The target was the protein 145_t:CDS:1 from Ambispora leptoticha, of which the sequence used here may be a single domain. The binder was a 119-residue nanobody (VHH).

Target sequence: MSDDEDERVTTYSILGGCSLAPALAAGSIMSAPRIFSDMAVMKRRRPVSSAPRWRVYGNGLNLEGYCQNSSCEAYNQSRVIIPLGYRDFRFNIDSYLCKCPLCGSRVREETCGFCNAEYKYSGFQAINDDAKEVNSSWQDAPDGFYTTFDDGHNHFVKWFQLKIEVRRR

Starting nanobody: QVQLVESGGGLVQAGGSLRLSCAASGYTSGIIEMGWYRQAPGKERELVAGIVVSTGITYYADSVKGRFTISRDNAKNTVYLQMNSLKPEDTAVYYCAALRGGDYITEYWGQGTQVTVSS

Predicted structure:
């Protein structure tokens, strides 16, 4: 009923985004292959009515990482969420889009989530001393859930190349 | 400010071999990865092989693993792709690519070299 002149944006809030594993310290690797979720085991989580204001996700692709700005409210808390909508993401090229929603500082994305979208991923993972090509099929991320890969045991791997494709359901 | 020049493409019979070269010039000190991509007519460009400069770790598409070998000459900023046991489906334009590090990763491409494998 209410017609605002502002563009309508569907956003949701979600708890979580904490990773305490020592492997996150390797996220300080500046120019080396990047550590990111292996995207192998999905979990679907319902949004909540109250969560930190840096934990807001939207439809499509959402990237997650820790804000490193010591003056930011999100610093040393949980991962910020960076909604990117319905766009493809190439890990080596599009990382410049990953900025903290509170302070605008660069965020090293380390995982992702989806809502109301179809997605697939492809690339090369370093596993032990080998490199394995990964090509997923199209996966469904239903409306009403945040589809993520944070199952309480973050499964991070080094990616040499990673491409995430996203389309509307 | 990175320029990449490929060479070594051509026509070869199935089962044959070719060696591609890619020389990087310009501001090369920040290059963190180099690799080869290919694009066949009507298909998307795909990664074939890559090499991480700092560690020497190599990676290959499954379609070429065991047949292709990527290597790098550190002294000359040159990367090579040795292609053995070539098949008609390897026919494509092969592109050299380099990733340069920094606050953001920048991608550089060569002009491409044609590889044609006849049956």

The target site comprised Ile93 and Tyr96 in helices, Phe124, Asp130, Ala131, Glu133 and Phe160 in strands, and Arg34, Arg90, Asn92, Arg106, Asp129 and Gln161 in loops. Numbering is sequential along each chain and follows no antibody scheme.

All structures and outcomes came from computational prediction, and none was confirmed by experiment. Each trial edited the baseline, meaning the best design up to that point. The first baseline, the starting nanobody, had no reliably predicted binding mode.

## Trial 1: position 57

With I57F, in CDR2, the nanobody was expected to be a much stronger binder. A defined complex emerged, with the new ring lying against the target's Asp129, Asp130, Ala131 and Phe160. A flat aromatic side chain probably covered this patch better than branched isoleucine. The variant became the baseline.

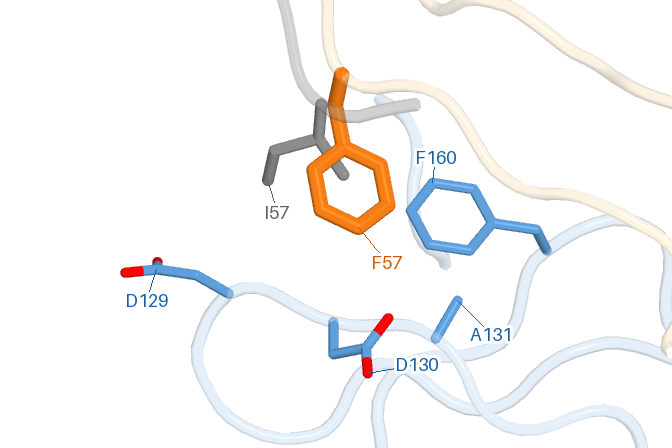
I57F beside target Asp129, Asp130, Ala131 and Phe160, with the old side chain gray, the new one orange and target residues blue. Dashes in these pictures mark polar contacts in a single prediction; the description keeps to bonds found in a majority of the models.

## Trial 2: positions 59 and 105

Y59K/I105L scored far below the baseline, and its placement on the target became uncertain. Tyr59 of CDR2 had rested against the target's Phe124, Phe160 and Gln161, and Ile105 of CDR3 against its Asn92. Lysine traded a ring for a charge beside two phenylalanines, while leucine moved a branch point. Either could have been responsible.

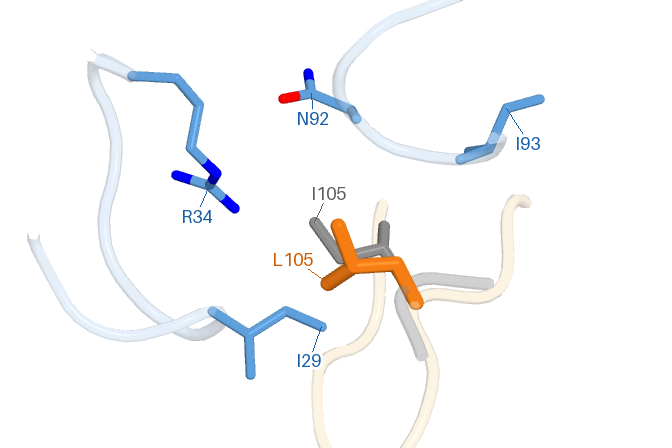
I105L laid onto the earlier pose, near target Arg34, Asn92 and Ile93.

## Trial 3: position 105

I105M scored about level with the baseline and was not kept. Methionine touched the target's Asn92 as isoleucine had, although the binder's Glu33 lost its hydrogen bond to target Gln161. The position evidently tolerated a longer, flexible nonpolar chain without gaining from it.

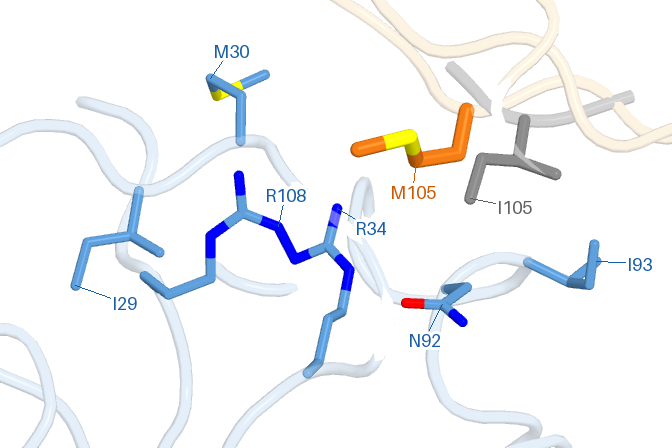
I105M with target Arg34, Asn92 and Ile93.

## Trial 4: positions 30 and 57

G30R/F57R was expected to bind far more weakly. Gly30 in CDR1 had made no lasting contact, whereas Phe57 had covered the target's Asp129, Asp130, Ala131 and Phe160. Arginine might have paired with those aspartates, yet no dependable complex was predicted. Loss of the ring was the likelier cause, though replacing glycine could also have strained CDR1.

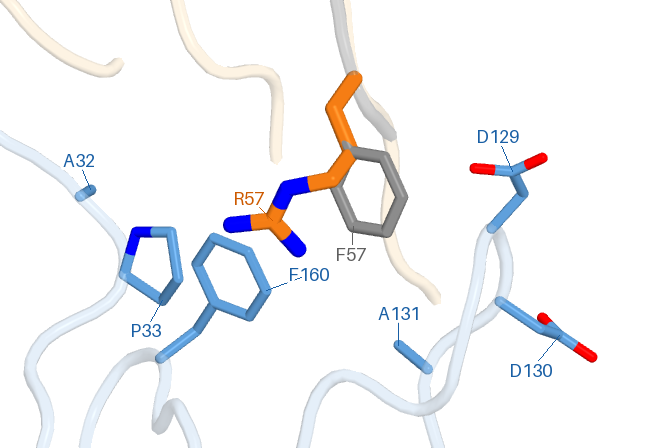
F57R overlaid on the earlier pose, by target Asp129, Asp130, Ala131 and Phe160.

## Trial 5: positions 101 and 105

The CDR3 pair G101Q/I105V scored far above the baseline and replaced it. Val105 kept the contact with target Asn92 and added target Ile93, while the binder's Leu99 shifted from Asn92 to Ile93. Elsewhere, the binder's Glu33 lost its hydrogen bond to Gln161, and its Phe57 lost contact with Asp129.

The smaller valine may have let the loop settle against the target's nonpolar Ile93. Neither residue at position 101 engaged the target steadily, but glutamine could have restricted the loop's motion, so the credit could not be divided.

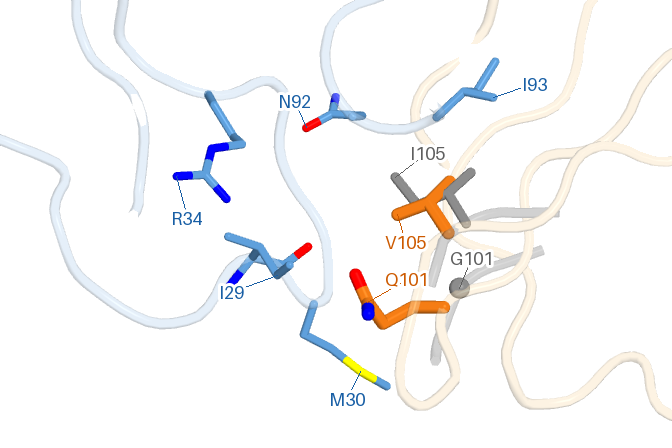
I105V and G101Q, with target Arg34, Asn92 and Ile93.

## Trial 6: position 33

E33Q, in CDR1, fell far below the baseline. Glutamate had only grazed the target's Phe160 and Gln161, whereas glutamine touched its Ala32 and hydrogen-bonded to Gln161 and the Phe160 backbone. The binder's Tyr59 gained a hydrogen bond to Gln161 as its Tyr37 lost one, and its Phe57 exchanged Ala131 for Asp129. These contacts did not explain the drop, which may instead have reflected the missing negative charge.

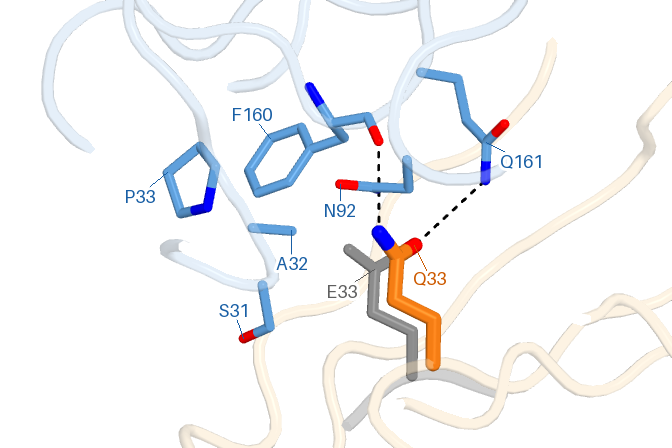
E33Q among target Ala32, Phe160 and Gln161.

## Trial 7: position 57

The reversion F57I was expected to be a much weaker binder. Without the ring against the target's Asp130, Ala131 and Phe160, the binding mode was again unresolved. The altered CDR3 apparently could not compensate for this CDR2 contact.

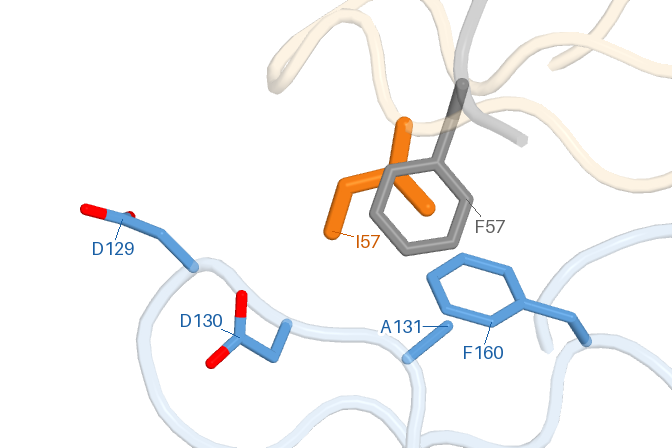
F57I beside target Asp130, Ala131 and Phe160.

## Trial 8: positions 104 and 105

Y104L/V105M scored far below the baseline, with no trustworthy placement. The binder's Tyr104 had leaned on target Tyr96, and its Val105 on target Asn92 and Ile93. Methionine had been neutral relative to isoleucine, which cast suspicion on the lost aromatic pairing, but it might also have undone an advantage of valine.

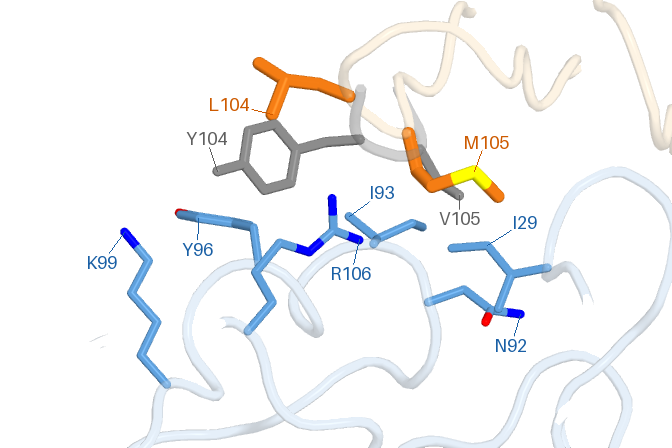
V105M and Y104L laid onto the earlier pose, near target Asn92, Ile93 and Tyr96.

## Trial 9: positions 57 and 104

Although both residues stayed aromatic, F57W/Y104F was expected to bind much more weakly, and no reliable complex formed in the model. Tryptophan may have been too bulky for the target's Asp130, Ala131 and Phe160 patch, or the binder's Tyr104 may have needed its hydroxyl beside target Tyr96. The trial could not distinguish these possibilities.

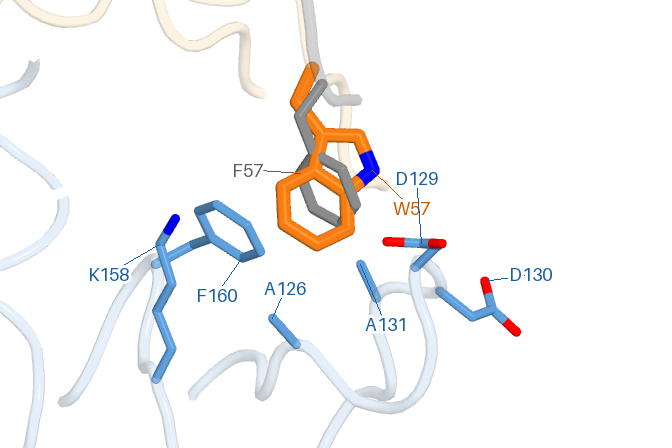
F57W with target Asp130, Ala131 and Phe160.

## Trial 10: positions 57 and 101

F57I/Q101L also landed far below the baseline, its orientation uncertain. Removing the ring from the target's Asp130, Ala131 and Phe160 had already had this effect alone. Leucine in place of the binder's Gln101, which had no stable contact, offered no rescue.

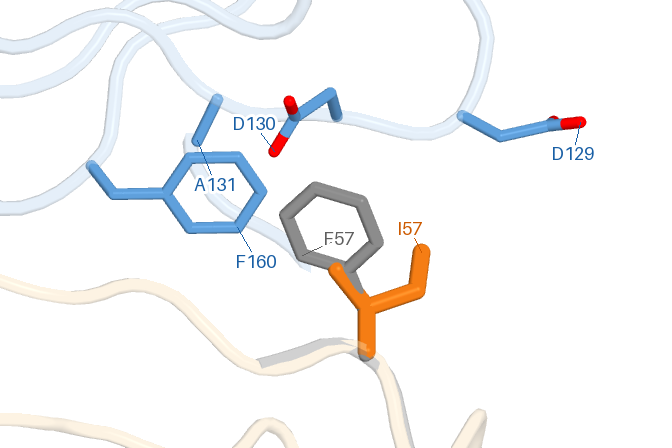
F57I overlaid on the earlier pose, by target Asp130, Ala131 and Phe160.

## Trial 11: position 59

Y59F gave what was expected to be a far weaker binder, lacking a well-defined pose. The edit removed only a hydroxyl from the ring that lay against the target's Phe124, Phe160 and Gln161. Tyr59 had shown no hydrogen bond to the target in this baseline, so the contacts left the loss unexplained, but a ring alone seemed insufficient.

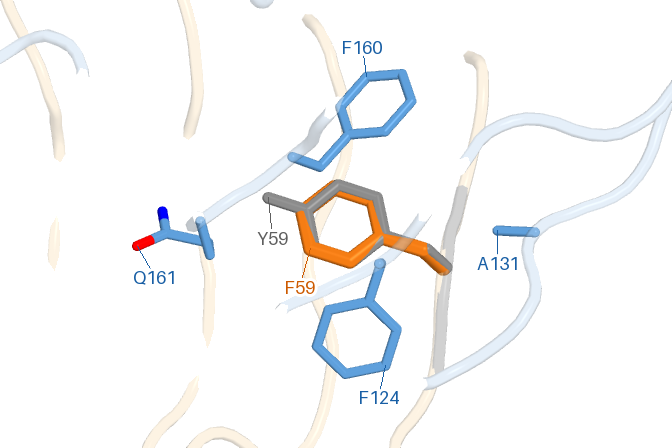
Y59F laid onto the earlier pose, near target Phe124, Phe160 and Gln161.

## Trial 12: position 99

L99P scored far below the baseline and could not be placed with confidence. The binder's Leu99 had contacted target Ile93. Proline restricts the backbone and lacks an amide hydrogen, so it may have distorted the base of CDR3 besides removing that contact.

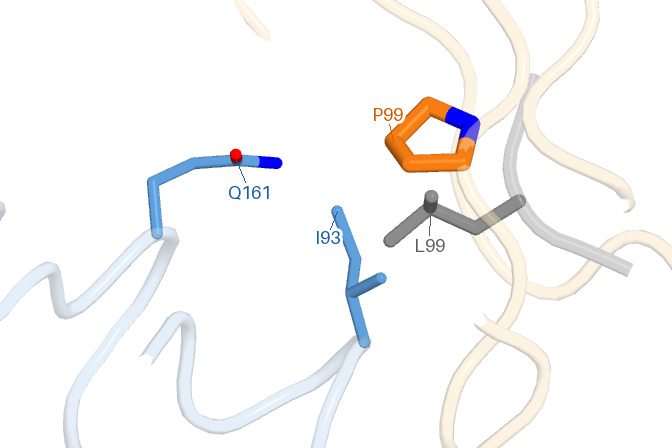
L99P with target Ile93 and Gln161.

## Trial 13: positions 99 and 107

With L99D/E107Q, both in CDR3, the nanobody was expected to be a stronger binder. Asp99 gave up leucine's contact with target Ile93 and hydrogen-bonded to target Gln161. Gln107 replaced glutamate's salt bridge to target Arg90 with a hydrogen bond and still touched Ile93. The binder's Phe57 regained Asp129, while its Tyr59 lost contact with Gln161.

Aspartate plausibly supplied a good acceptor for the Gln161 amide, and neutral glutamine may have sat more comfortably beside Ile93. Neither edit was tested alone, and both entered the baseline.

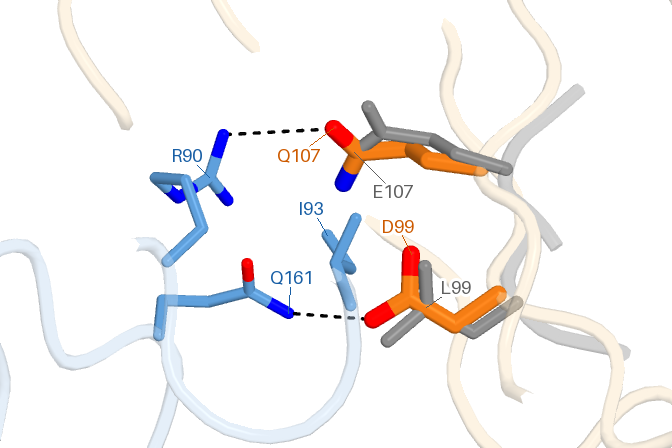
E107Q and L99D with target Arg90, Ile93 and Gln161.

## Trial 14: positions 59 and 105

Y59T/V105L scored far below the new baseline, leaving the binding mode undefined. Threonine kept a hydroxyl but was probably too short to reach the target's Phe124 and Phe160 as tyrosine had. Leucine may also have crowded target Asn92 and Ile93. As in trial 2, the two positions could not be separated.

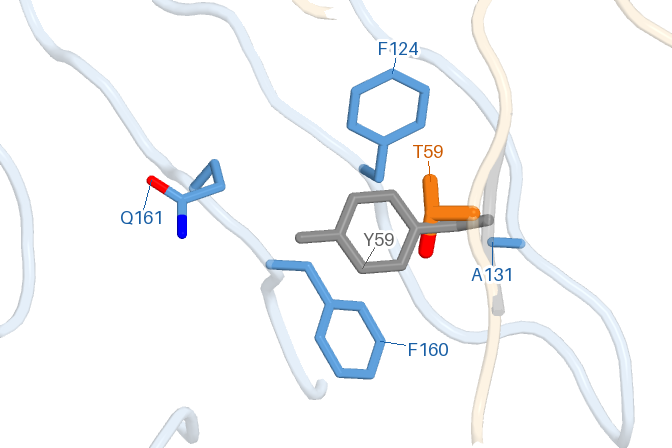
Y59T overlaid on the earlier pose, by target Phe124, Phe160 and Gln161.

## Trial 15: positions 30 and 103

G30S/D103E left the expected binding essentially unchanged and was not carried forward. Neither glycine nor serine at binder position 30 held a contact, and Glu103 in CDR3 lost aspartate's marginal touch on target Arg106. The binder's Tyr59 regained contact with target Gln161 while its Tyr37 lost a hydrogen bond there. Both edited positions seemed peripheral enough to accept mild changes.

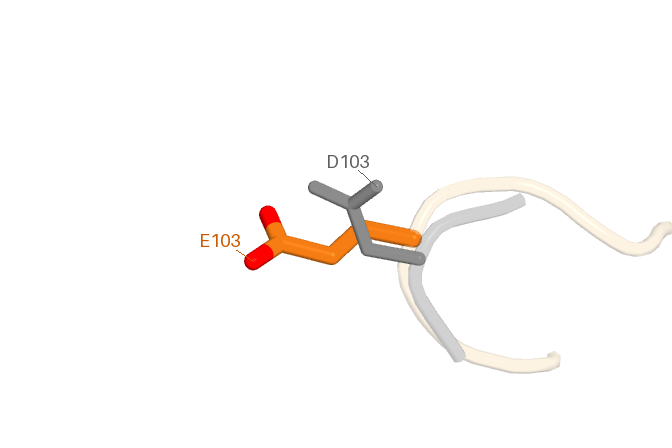
D103E, with no target residue near enough to be drawn.

## Trial 16: position 57

F57W on its own was expected to be a much weaker binder. The nanobody adopted a different pose, in which tryptophan had no consistent target contact. The larger indole apparently could not take phenylalanine's place against target Asp129, Asp130, Ala131 and Phe160, which may also account for trial 9.

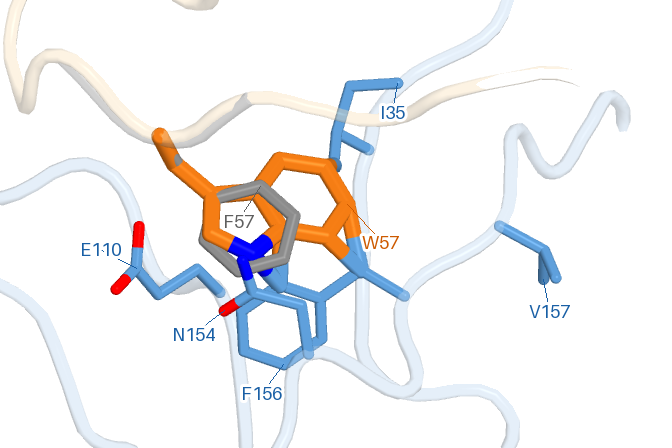
F57W, with the old binder laid onto the new pose, near target Ile35, Asn154, Phe156 and Val157.

## Trial 17: position 107

Q107I scored far below the baseline and yielded no dependable pose. The binder's Gln107 had hydrogen-bonded to target Arg90 while touching target Ile93. Isoleucine could offer nonpolar contact but, unlike glutamate or glutamine, no acceptor for the arginine, suggesting that the polar interaction mattered.

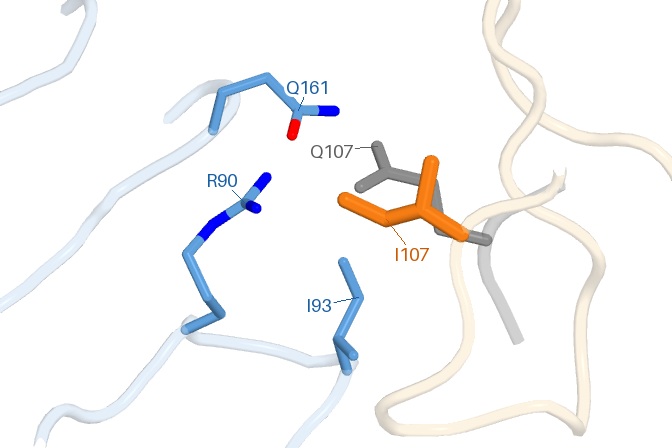
Q107I laid onto the earlier pose, near target Arg90, Ile93 and Gln161.

## The final design and the target's preferences

The best design was that of trial 13, carrying I57F/L99D/G101Q/I105V/E107Q. It scored far above the starting nanobody, and its interface was predicted with confidence.

Final sequence: QVQLVESGGGLVQAGGSLRLSCAASGYTSGIIEMGWYRQAPGKERELVAGIVVSTGFTYYADSVKGRFTISRDNAKNTVYLQMNSLKPEDTAVYYCAADRQGDYVTQYWGQGTQVTVSS

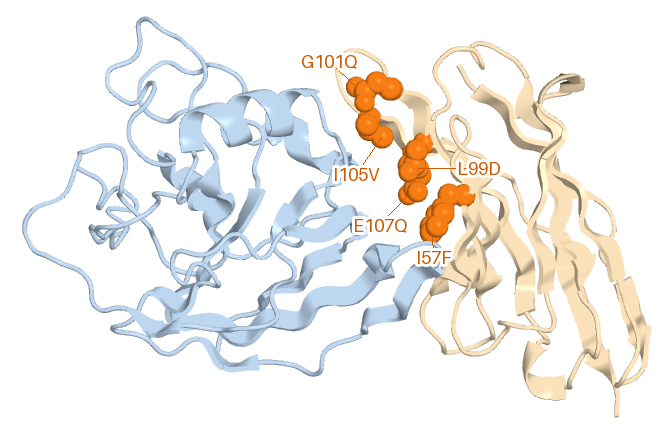
The final complex, with the target pale blue, the binder pale orange and side chains that differ from the start as orange spheres.

The predictions favored two particular aromatic residues in CDR2: phenylalanine at 57 against target Asp129, Asp130, Ala131 and Phe160, and tyrosine at 59 against target Phe124 and Phe160. The binder's Leu47 and Val52 added nonpolar contact with the same pair of target phenylalanines. Its framework residue Lys65 formed a salt bridge with Asp130, and Asp62 made a backbone hydrogen bond to Glu133 despite their like charges. These four supporting positions were never varied.

Around target Gln161, the favored design placed hydrogen-bonding side chains at binder positions 33, 37 and 99, and Glu33 also formed a salt bridge with target Arg34. In CDR3, it placed Tyr104 against target Tyr96, a compact valine at 105 against Asn92 and Ile93, and glutamine at 107 as a partner for Arg90. Support for Asp99, Gln101, Tyr104, Val105 and the choice of glutamine over glutamate at 107 rested on paired edits. Positions 30 and 103 tolerated mild changes.

The predictions argued against isoleucine or tryptophan at binder position 57, removing the hydroxyl at 59, neutralizing Glu33, proline at 99 and isoleucine at 107. On this computed evidence, the target preferred closely sized aromatic rings on its phenylalanine patch, with polar partners for Arg34, Arg90 and Gln161.